The target is a DUF1579 domain-containing protein from Kaistia, possibly a single domain of it. The site is a patch of strands and adjoining loops, and the binder is a helical miniprotein of 73 residues.

Target sequence: MRPQWPIMLCLFAGPALSATGDEQSFQNRFAGSWTGGGPVRRNAESPIIDADCAVTGDHAPNRMSISGSCRGAVVFTRDISADVTFNPATGRYTGTYVGARAGPATIVGKRNGNRVNFTMTWPKPVNGSTRARMSILNDGQGMLRIQVVSQPQANGPATTLSDLTFRKH

Starting binder: MDEFENLDFSEEEKEFAYEALAELFKKFPDIESLFKFLQELLDDSDNPEEKRILKYMMYELENNPEFFEKYFQ

This is the structural model for those sequences.
Amino acid sequence: MRPQWPIMLCLFAGPALSATGDEQSFQNRFAGSWTGGGPVRRNAESPIIDADCAVTGDHAPNRMSISGSCRGAVVFTRDISADVTFNPATGRYTGTYVGARAGPATIVGKRNGNRVNFTMTWPKPVNGSTRARMSILNDGQGMLRIQVVSQPQANGPATTLSDLTFRKH
Amino acid sequence: MDEFENLDFSEEEKEFAYEALAELFKKFPDIESLFKFLQELLDDSDNPEEKRILKYMMYELENNPEFFEKYFQ
């Protein structure tokens, strides 16, 4: 008679944590003062104007924001803001972007690495559509980039309406 | 034209208007297209200070076309 007692290795499958820690680390990158700018245009038929911008960023649990203003052609000032909330249950960012004359846009997106890619919906058409694509990139090394691209027809031309690059101070 | 004659503009506003015009001339083929663009901005603006500068820019383009035409060639 050979007694064999199986040794039961309790392998704890580690909890499938949502990426809340990684998400909060990304959201924390937005804190501080940012200056920069880049090309903006009202639509595909308008000229490109260079904008100079300053924004302040902030964060909270599952939330990040930027707020400030841009100036174009010396005298034209626009408020700019993005305020988004992360839902750990869905993995999505949702919120509001202010930057165009059409009023506040609703934005919904997902993060991939250093970038959140949004679909954007304005209350009124801009460049012939109420829809656009938006991205917010923050590399955690003091670079923030916000792009808005309009493509009114799926197989038609895409127009970059704004492409703003900021440095942290 | 007469809608602009009764506005008193500060020297600072005039300086900003001309700085803005200097930037904008590079972006447009002619005075008419620039004027149309400024009208669109004026129609959309809710900033009183910006509106005043836009009105002065449009006033200057309307009243001094020969002076400005050289910047579009």
């Amino acid at each position: 008679m050979r007694p064999q007692w199986p040794i039961m290795l309790c392998l704890f499958a580690g909890p499938a944590l949502s990426a809340t820690g990684d998400e909060q680390s990304f959201q924390n990158r937005f804190a501080g003062s940012w200056t920069g700018g880049g090309p903006v245009r009202r639509n595909a038929e308008s000229p490109i104007i260079d904008a100079d911008c300053a924004v302040t960023g902030d964060h909270a649990p599952n939330r990040m924001s930027i707020s400030g203003s841009c100036r174009g052609a010396v005298v034209f000032t626009r408020d700019i803001s993005a305020d988004v909330t992360f839902n750990p249950a869905t993995g999505r960012y949702t919120g509001t972007y202010v930057g165009a004359r059409a009023g506040p846009a609703t934005i919904v997106g997902k993060r991939n690495g250093n970038r959140v890619n949004f679909t954007m919906t304005w209350p009124k058409p801009v460049n012939g559509s109420t829809r656009a694509r938006m991205s917010i990139l923050n590399d955690g090394q003091g670079m923030l980039r916000i792009q808005v691209v309009s493509q009114p027809q799926a197989n038609g031309p895409a127009t970059t309406l704004s492409d703003l690059t900021f440095r942290k101070h | 034209m007469d809608e602009f004659e009764n506005l008193d503009f500060s020297e600072e506003e005039k300086e900003f208007a001309y700085e803005a015009l200097a930037e904008l001339f590079k972006k447009f083929p002619d005075i008419e297209s620039l004027f149309k663009f400024l009208q669109e901005l004026l129609d959309d603006s809710d900033n009183p200070e910006e509106k005043r500068i836009l009105k002065y820019m449009m006033y200057e383009l309307e009243n001094n076309p020969e002076f400005f035409e050289k910047y579009f060639q």

All structures and binding outcomes here are computed predictions, not experimental observations. Each round makes changes to the parent sequence, the best binder so far, and is judged against it.

## Round 1

Q: Binder E19, in helix 1, touches target V74, and L41, in helix 2, lies against target R42 and F76. A colleague expects E19→Q with L41→E to bind more poorly. Do the predictions agree?

A: No, predicted binding is stronger, and this becomes the parent sequence. Q19 still touches V74. E41 keeps the F76 contact and forms salt bridges with target R42, R78 and R101. A carboxylate among these arginines probably explains the gain, though neither change is tested alone.

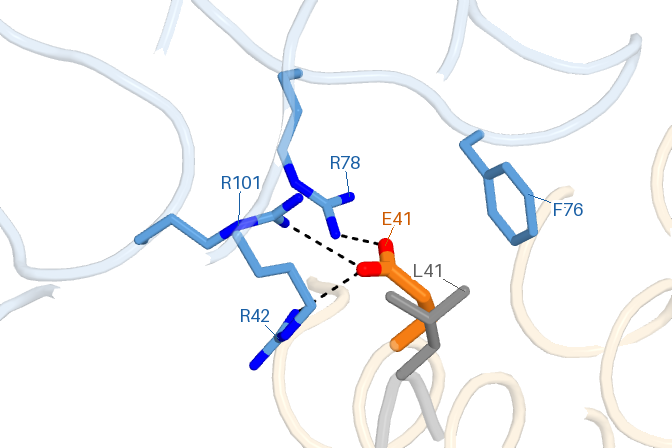
L41→E beside target R42, F76, R78 and R101, with the old side chain gray, the new one orange and target residues blue. Dashes in these pictures mark polar contacts in a single prediction; a bond that most other predictions lack is treated as absent in the text.

## Round 2

Q: Binder A20, in helix 1, sits against target V75, while E40, in helix 2, pairs with target R42. Suppose A20→M and E40→H are introduced. What happens to binding?

A: It is predicted to weaken greatly, so the parent sequence stays. No reliable bound arrangement emerges. Methionine may crowd a space that suits alanine, and histidine gives up the negative charge facing R42.

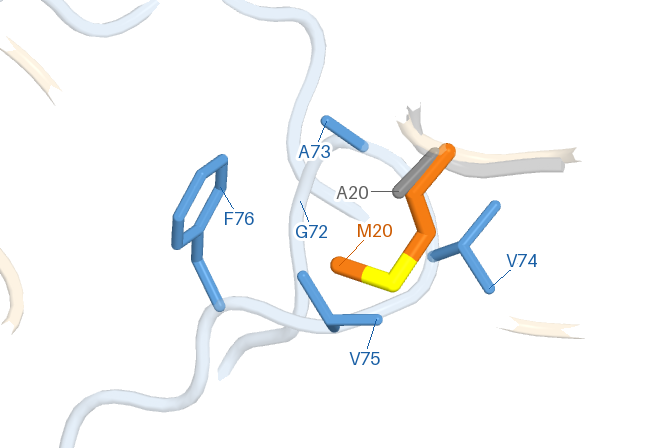
A20→M laid onto the parent's pose, near target A73, V74, V75 and F76.

## Round 3

Q: Binder P48, in helix 3, has no lasting contact with the target. Would P48→E tighten or loosen the grip?

A: Neither, by prediction, and the change is not kept. E48 also stays clear of the target, so its charge presumably finds no partner there.

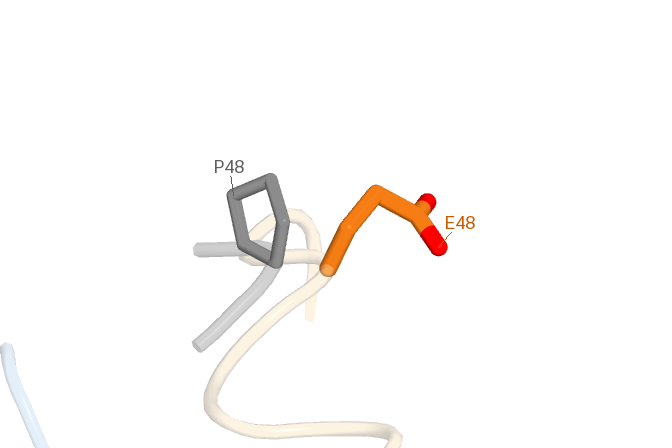
P48→E, with no target residue close enough to draw.

## Round 4

Q: Binder D44, in helix 2, pairs with target R42. In helix 3, E50 touches target F76, hydrogen-bonds to T77 and pairs with R78, while M57 grazes target V75. Could D44→N, E50→A and M57→E weaken the interaction?

A: Yes, the predicted loss is large, and all are discarded. The complex cannot be modelled with confidence. Removing carboxylates that face arginines, while placing a new one near hydrophobic V75, offers several plausible causes.

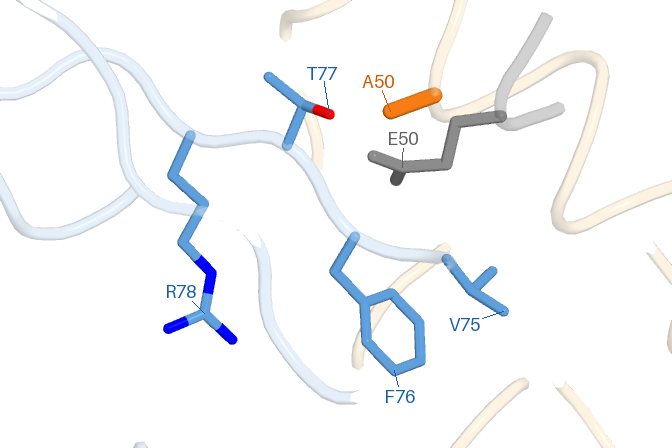
E50→A near target V75, F76, T77 and R78.

## Round 5

Q: Binder L38, in helix 2, and L54, in helix 3, both contact target F76, and binder I53 contacts target V75. Is my colleague right that L38→Q, I53→T and L54→K would bind more poorly?

A: Yes, far more poorly in the prediction, and the parent sequence stands. The variant finds no convincing placement. Polar side chains probably cover V75 and F76 badly, and may also loosen the binder's own core.

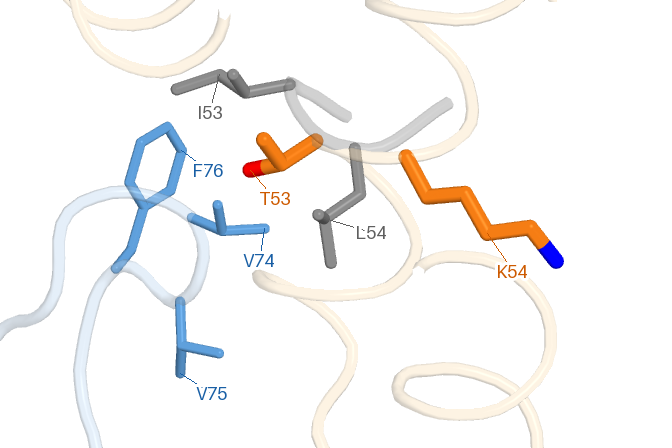
L54→K and I53→T near target V74, V75 and F76.

## Round 6

Q: In helix 1, binder F16 touches target V74, and L24 touches target A73 and F76. Binder F28, in the following loop, meets target P47. Suppose we make F16→Y, L24→F and F28→Y. What follows?

A: Predicted binding falls sharply, and none is retained. The binding geometry becomes uncertain. Each replacement is larger, so crowding or a buried hydroxyl could be responsible.

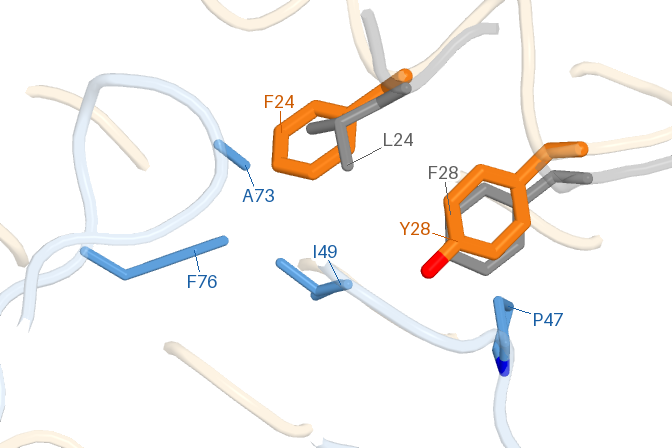
L24→F and F28→Y near target P47, I49, A73 and F76.

## Round 7

Q: Binder E50 engages target F76, T77 and R78, and binder L54 rests on F76. Would E50→Q with L54→Y tighten or loosen the grip?

A: Loosen it, the prediction says, so the parent sequence remains. Y54 reaches both V75 and F76. Q50 keeps a hydrogen bond to T77 but loses the backbone bond, the F76 contact and the R78 salt bridge. Binder N47 also loses its hydrogen bond to T77. The missing charge is a likely cause, although tyrosine's bulk may contribute.

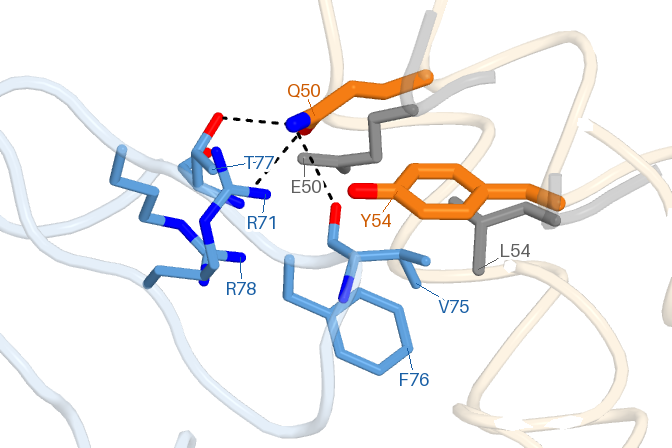
E50→Q and L54→Y near target V75, F76, T77 and R78.

## Round 8

Q: Binder Q19 lies against target V74. Could Q19→R weaken the interaction?

A: Unlikely, as predicted binding stays similar, and Q19 is retained. R19 touches V74 too. Glutamate, glutamine and arginine all make this contact, which suggests it relies on their shared hydrocarbon stem.

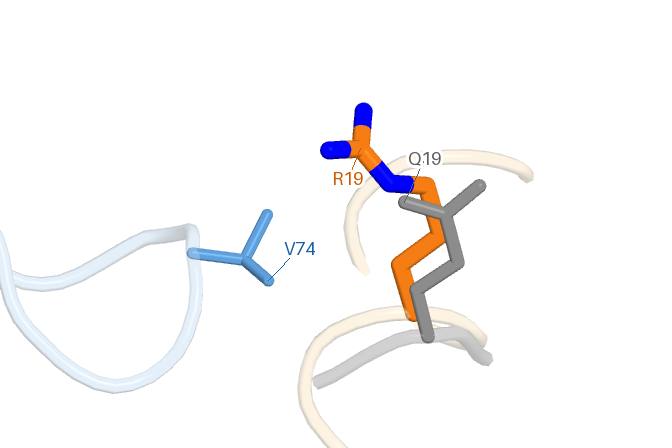
Q19→R beside target V74.

## Round 9

Q: In helix 2, binder F37 contacts target R42 and F76, and binder L38 contacts F76. My colleague thinks F37→I with L38→F would bind more poorly. Is that so?

A: Yes, the predicted drop is large, and the pair is dropped. No dependable complex is obtained. Both positions stay hydrophobic, so shape probably matters: moving the aromatic ring along by one residue points it elsewhere.

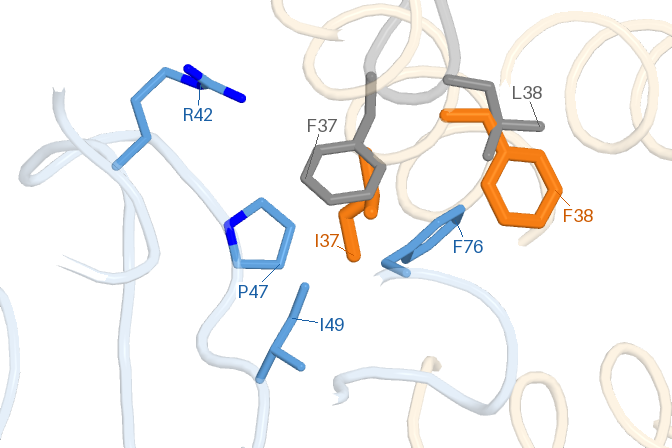
F37→I and L38→F near target R42, P47, I49 and F76.

## Round 10

Q: Binder F37 spans target R42 and F76, whereas binder M57 only brushes target V75. Suppose F37→M and M57→N are introduced. How does binding respond?

A: It is expected to weaken severely, leaving the parent sequence in place. The binder has no well-defined position on the target. Flexible methionine may be a poor substitute for a flat ring, though polar N57 could also disturb the binder's packing.

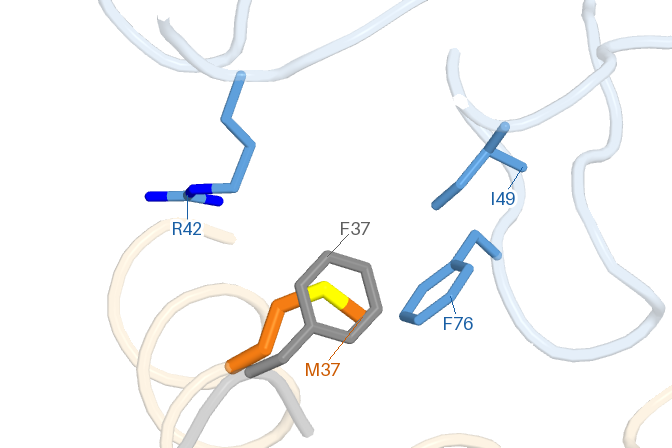
F37→M near target R42, I49 and F76.

## Round 11

Q: Binder A20 meets target V75, and binder E41 touches target F76 while pairing with R42, R78 and R101. Would A20→F with E41→Q tighten or loosen the grip?

A: Loosen it greatly, by prediction, and neither is kept. The model cannot settle on a complex. Glutamine has glutamate's size but cannot form salt bridges, and phenylalanine, like methionine earlier, may be too big for position 20. Either could suffice.

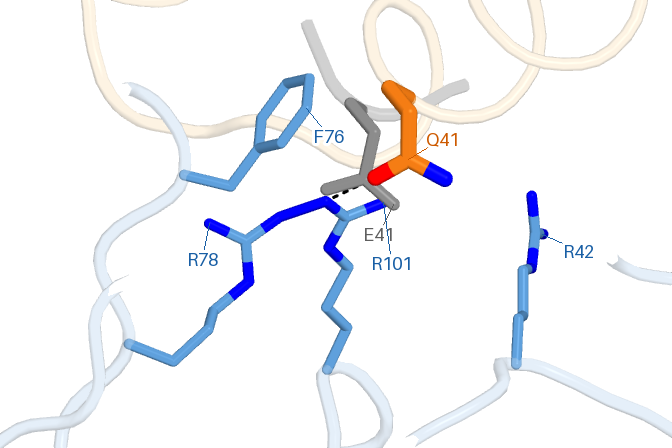
E41→Q among target R42, F76, R78 and R101.

## Round 12

Q: Binder E23, in helix 1, lies against target A73. Could E23→I weaken the interaction?

A: Unlikely, since predicted binding strengthens, and I23 joins the parent sequence. It keeps the A73 contact, while binder K27 loses touch with target I49. The gain belongs to this change alone, probably because a hydrocarbon suits alanine's methyl group better than a carboxylate does.

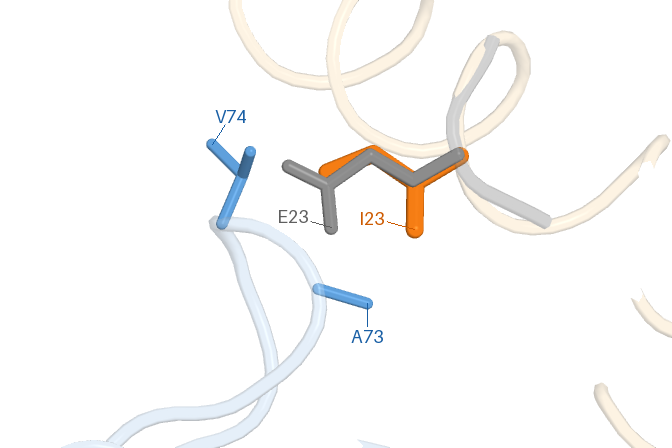
E23→I beside target A73 and V74.

## Round 13

Q: Binder F16 touches target V74, binder F28 touches target P47, and F35, in helix 2, makes no lasting target contact. Is my colleague right to expect poorer binding from F16→L, F28→A and F35→M?

A: No, predicted binding improves, and all three are carried forward. L16 only skims V74 and V75, A28 hardly reaches P47, and M35 stays off the target. Binder K27 trades its contacts with target P47 and the I48 backbone for a salt bridge with D50. Binder F37 now touches P47, and E40 lies against R42. Smaller side chains may let the binder settle differently, but no single change can take the credit.

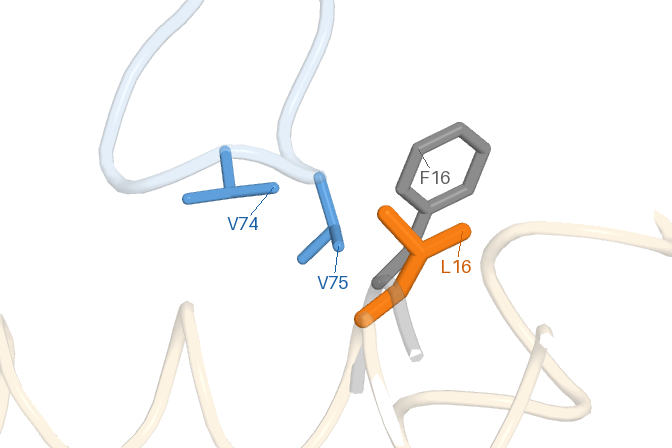
F16→L beside target V74 and V75.

## Round 14

Q: Binder K27, in helix 1, touches target I49 and pairs with D50. Binder S33, in helix 2, and E69, in helix 4, have no persistent target contacts. Suppose we make K27→A, S33→L and E69→D. What happens?

A: Little changes in predicted binding, so the parent sequence stays. A27 brushes target P47 and I48, L33 grazes E45, and D69 remains apart. Binder L24 picks up the I49 contact, which may compensate. The D50 salt bridge appears dispensable here.

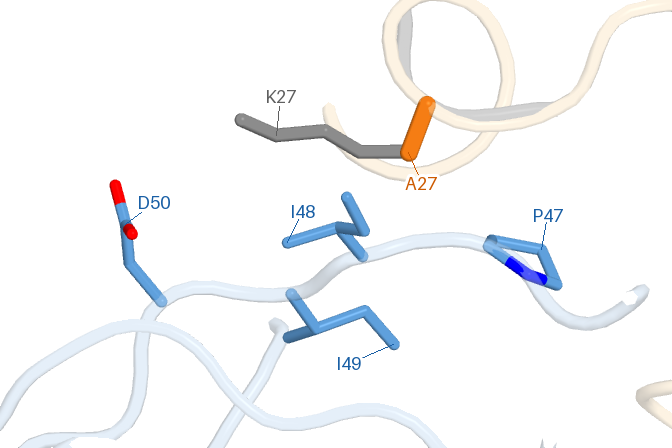
K27→A near target P47, I48, I49 and D50.

## Round 15

Q: Binder F37 contacts target R42, P47, I49 and F76. Binder E41 touches F76 and pairs with R42, R78 and R101, and binder I53 meets V75. Would F37→W, E41→D and I53→T tighten or loosen the grip?

A: Loosen it considerably in the prediction, and all are set aside. W37 keeps P47 and F76 but loses R42 and I49. D41 still pairs with R42 and R78, but misses R101 and F76. T53 keeps V75, while binder Q19 leaves target V74. Similar chemistry with different size seems insufficient, though the effects cannot be separated.

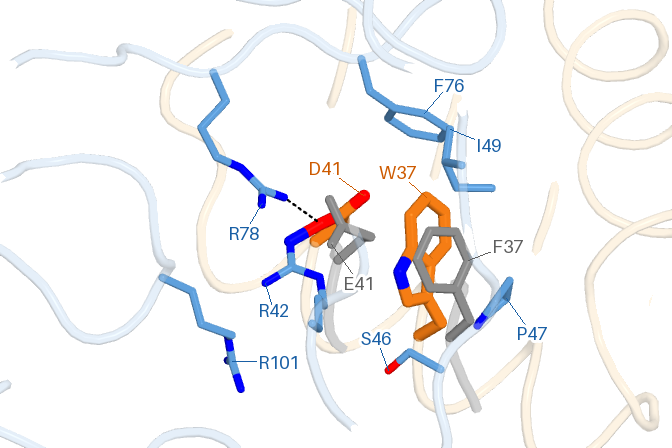
F37→W and E41→D near target R42, P47, I49, F76, R78 and R101.

## Round 16

Q: Binder D44 forms a salt bridge with target R42 and touches R101. Could D44→Q weaken the interaction?

A: Yes, predicted binding weakens, and D44 stays. Q44 still touches R101 but offers R42 only a hydrogen bond, and binder F37 loses its R42 contact. This isolated change suggests that the negative charge matters, though the extra length may count too.

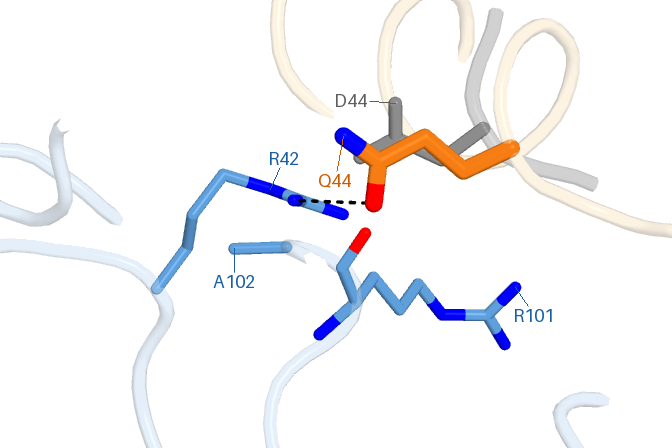
D44→Q near target R42, R101 and A102.

## Round 17

Q: Neither binder S33 nor D46, in the loop after helix 2, holds a steady target contact. My colleague expects S33→L with D46→E to bind more poorly. Is that the prediction?

A: No, computed binding is comparable, and the parent sequence is unchanged. L33 makes no lasting contact and E46 only grazes target R101, probably too lightly to matter.

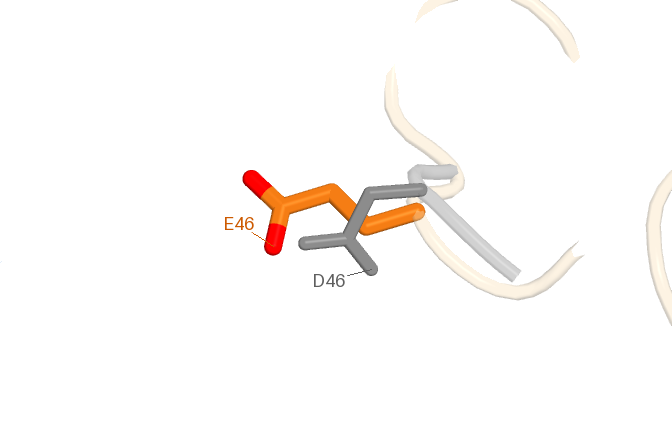
D46→E, with no target residue near enough to draw.

## Round 18

Q: Binder L7, in an early loop, stays clear of the target, while binder L54 rests on target F76. Suppose L7→M and L54→I are introduced. What happens to binding?

A: It is predicted to improve, and both changes are kept. M7 remains off the target and I54 still meets F76, so the contacts do not explain the gain. A subtler fit against F76 or within the binder is possible.

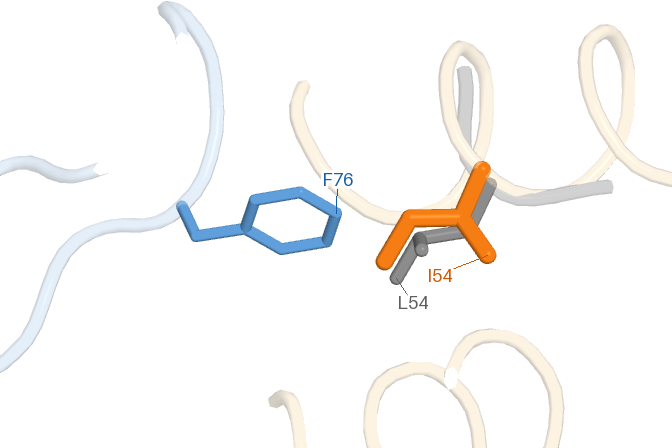
L54→I beside target F76.

## What the target wants

The best design overall comes from round 18 and carries L7→M, F16→L, E19→Q, E23→I, F28→A, F35→M, L41→E and L54→I. Its modelled interface is confident, and it is predicted to bind far better than the starting binder.

Final binder: MDEFENMDFSEEEKELAYQALAILFKKAPDIESLMKFLQEELDDSDNPEEKRIIKYMMYELENNPEFFEKYFQ

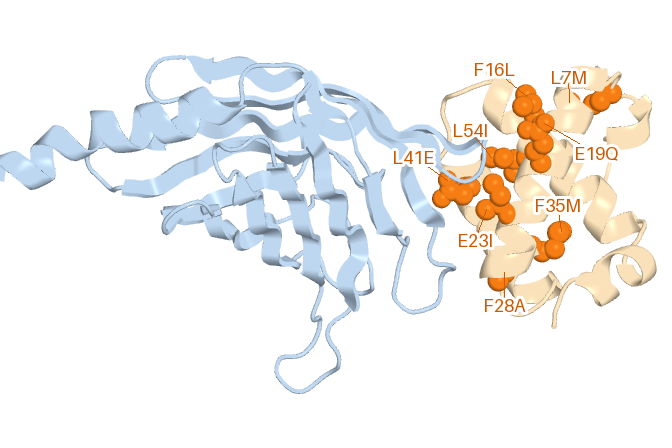
The final complex, with the target pale blue, the binder pale orange and side chains that differ from the start as orange spheres.

The predictions favor close hydrophobic cover for the target's A73 to F76 stretch. Binder I23 and L24 meet A73, small A20 and branched I53 meet V75, and L24, F37, L38 and I54 surround F76. Every variant replacing F37 or enlarging A20 fares much worse, though always alongside other changes.

They also favor acidic side chains facing the target's arginines. In the final model, binder E40, E41 and D44 pair with R42, E41 also with R78, and E50 with R101 while hydrogen-bonding to T77. Binder positions 19, 27, 33 and 48 look more tolerant. The predictions argue against neutralizing those acids, shortening E41, putting polar residues against V75 and F76, or adding bulk where the helices already fit closely.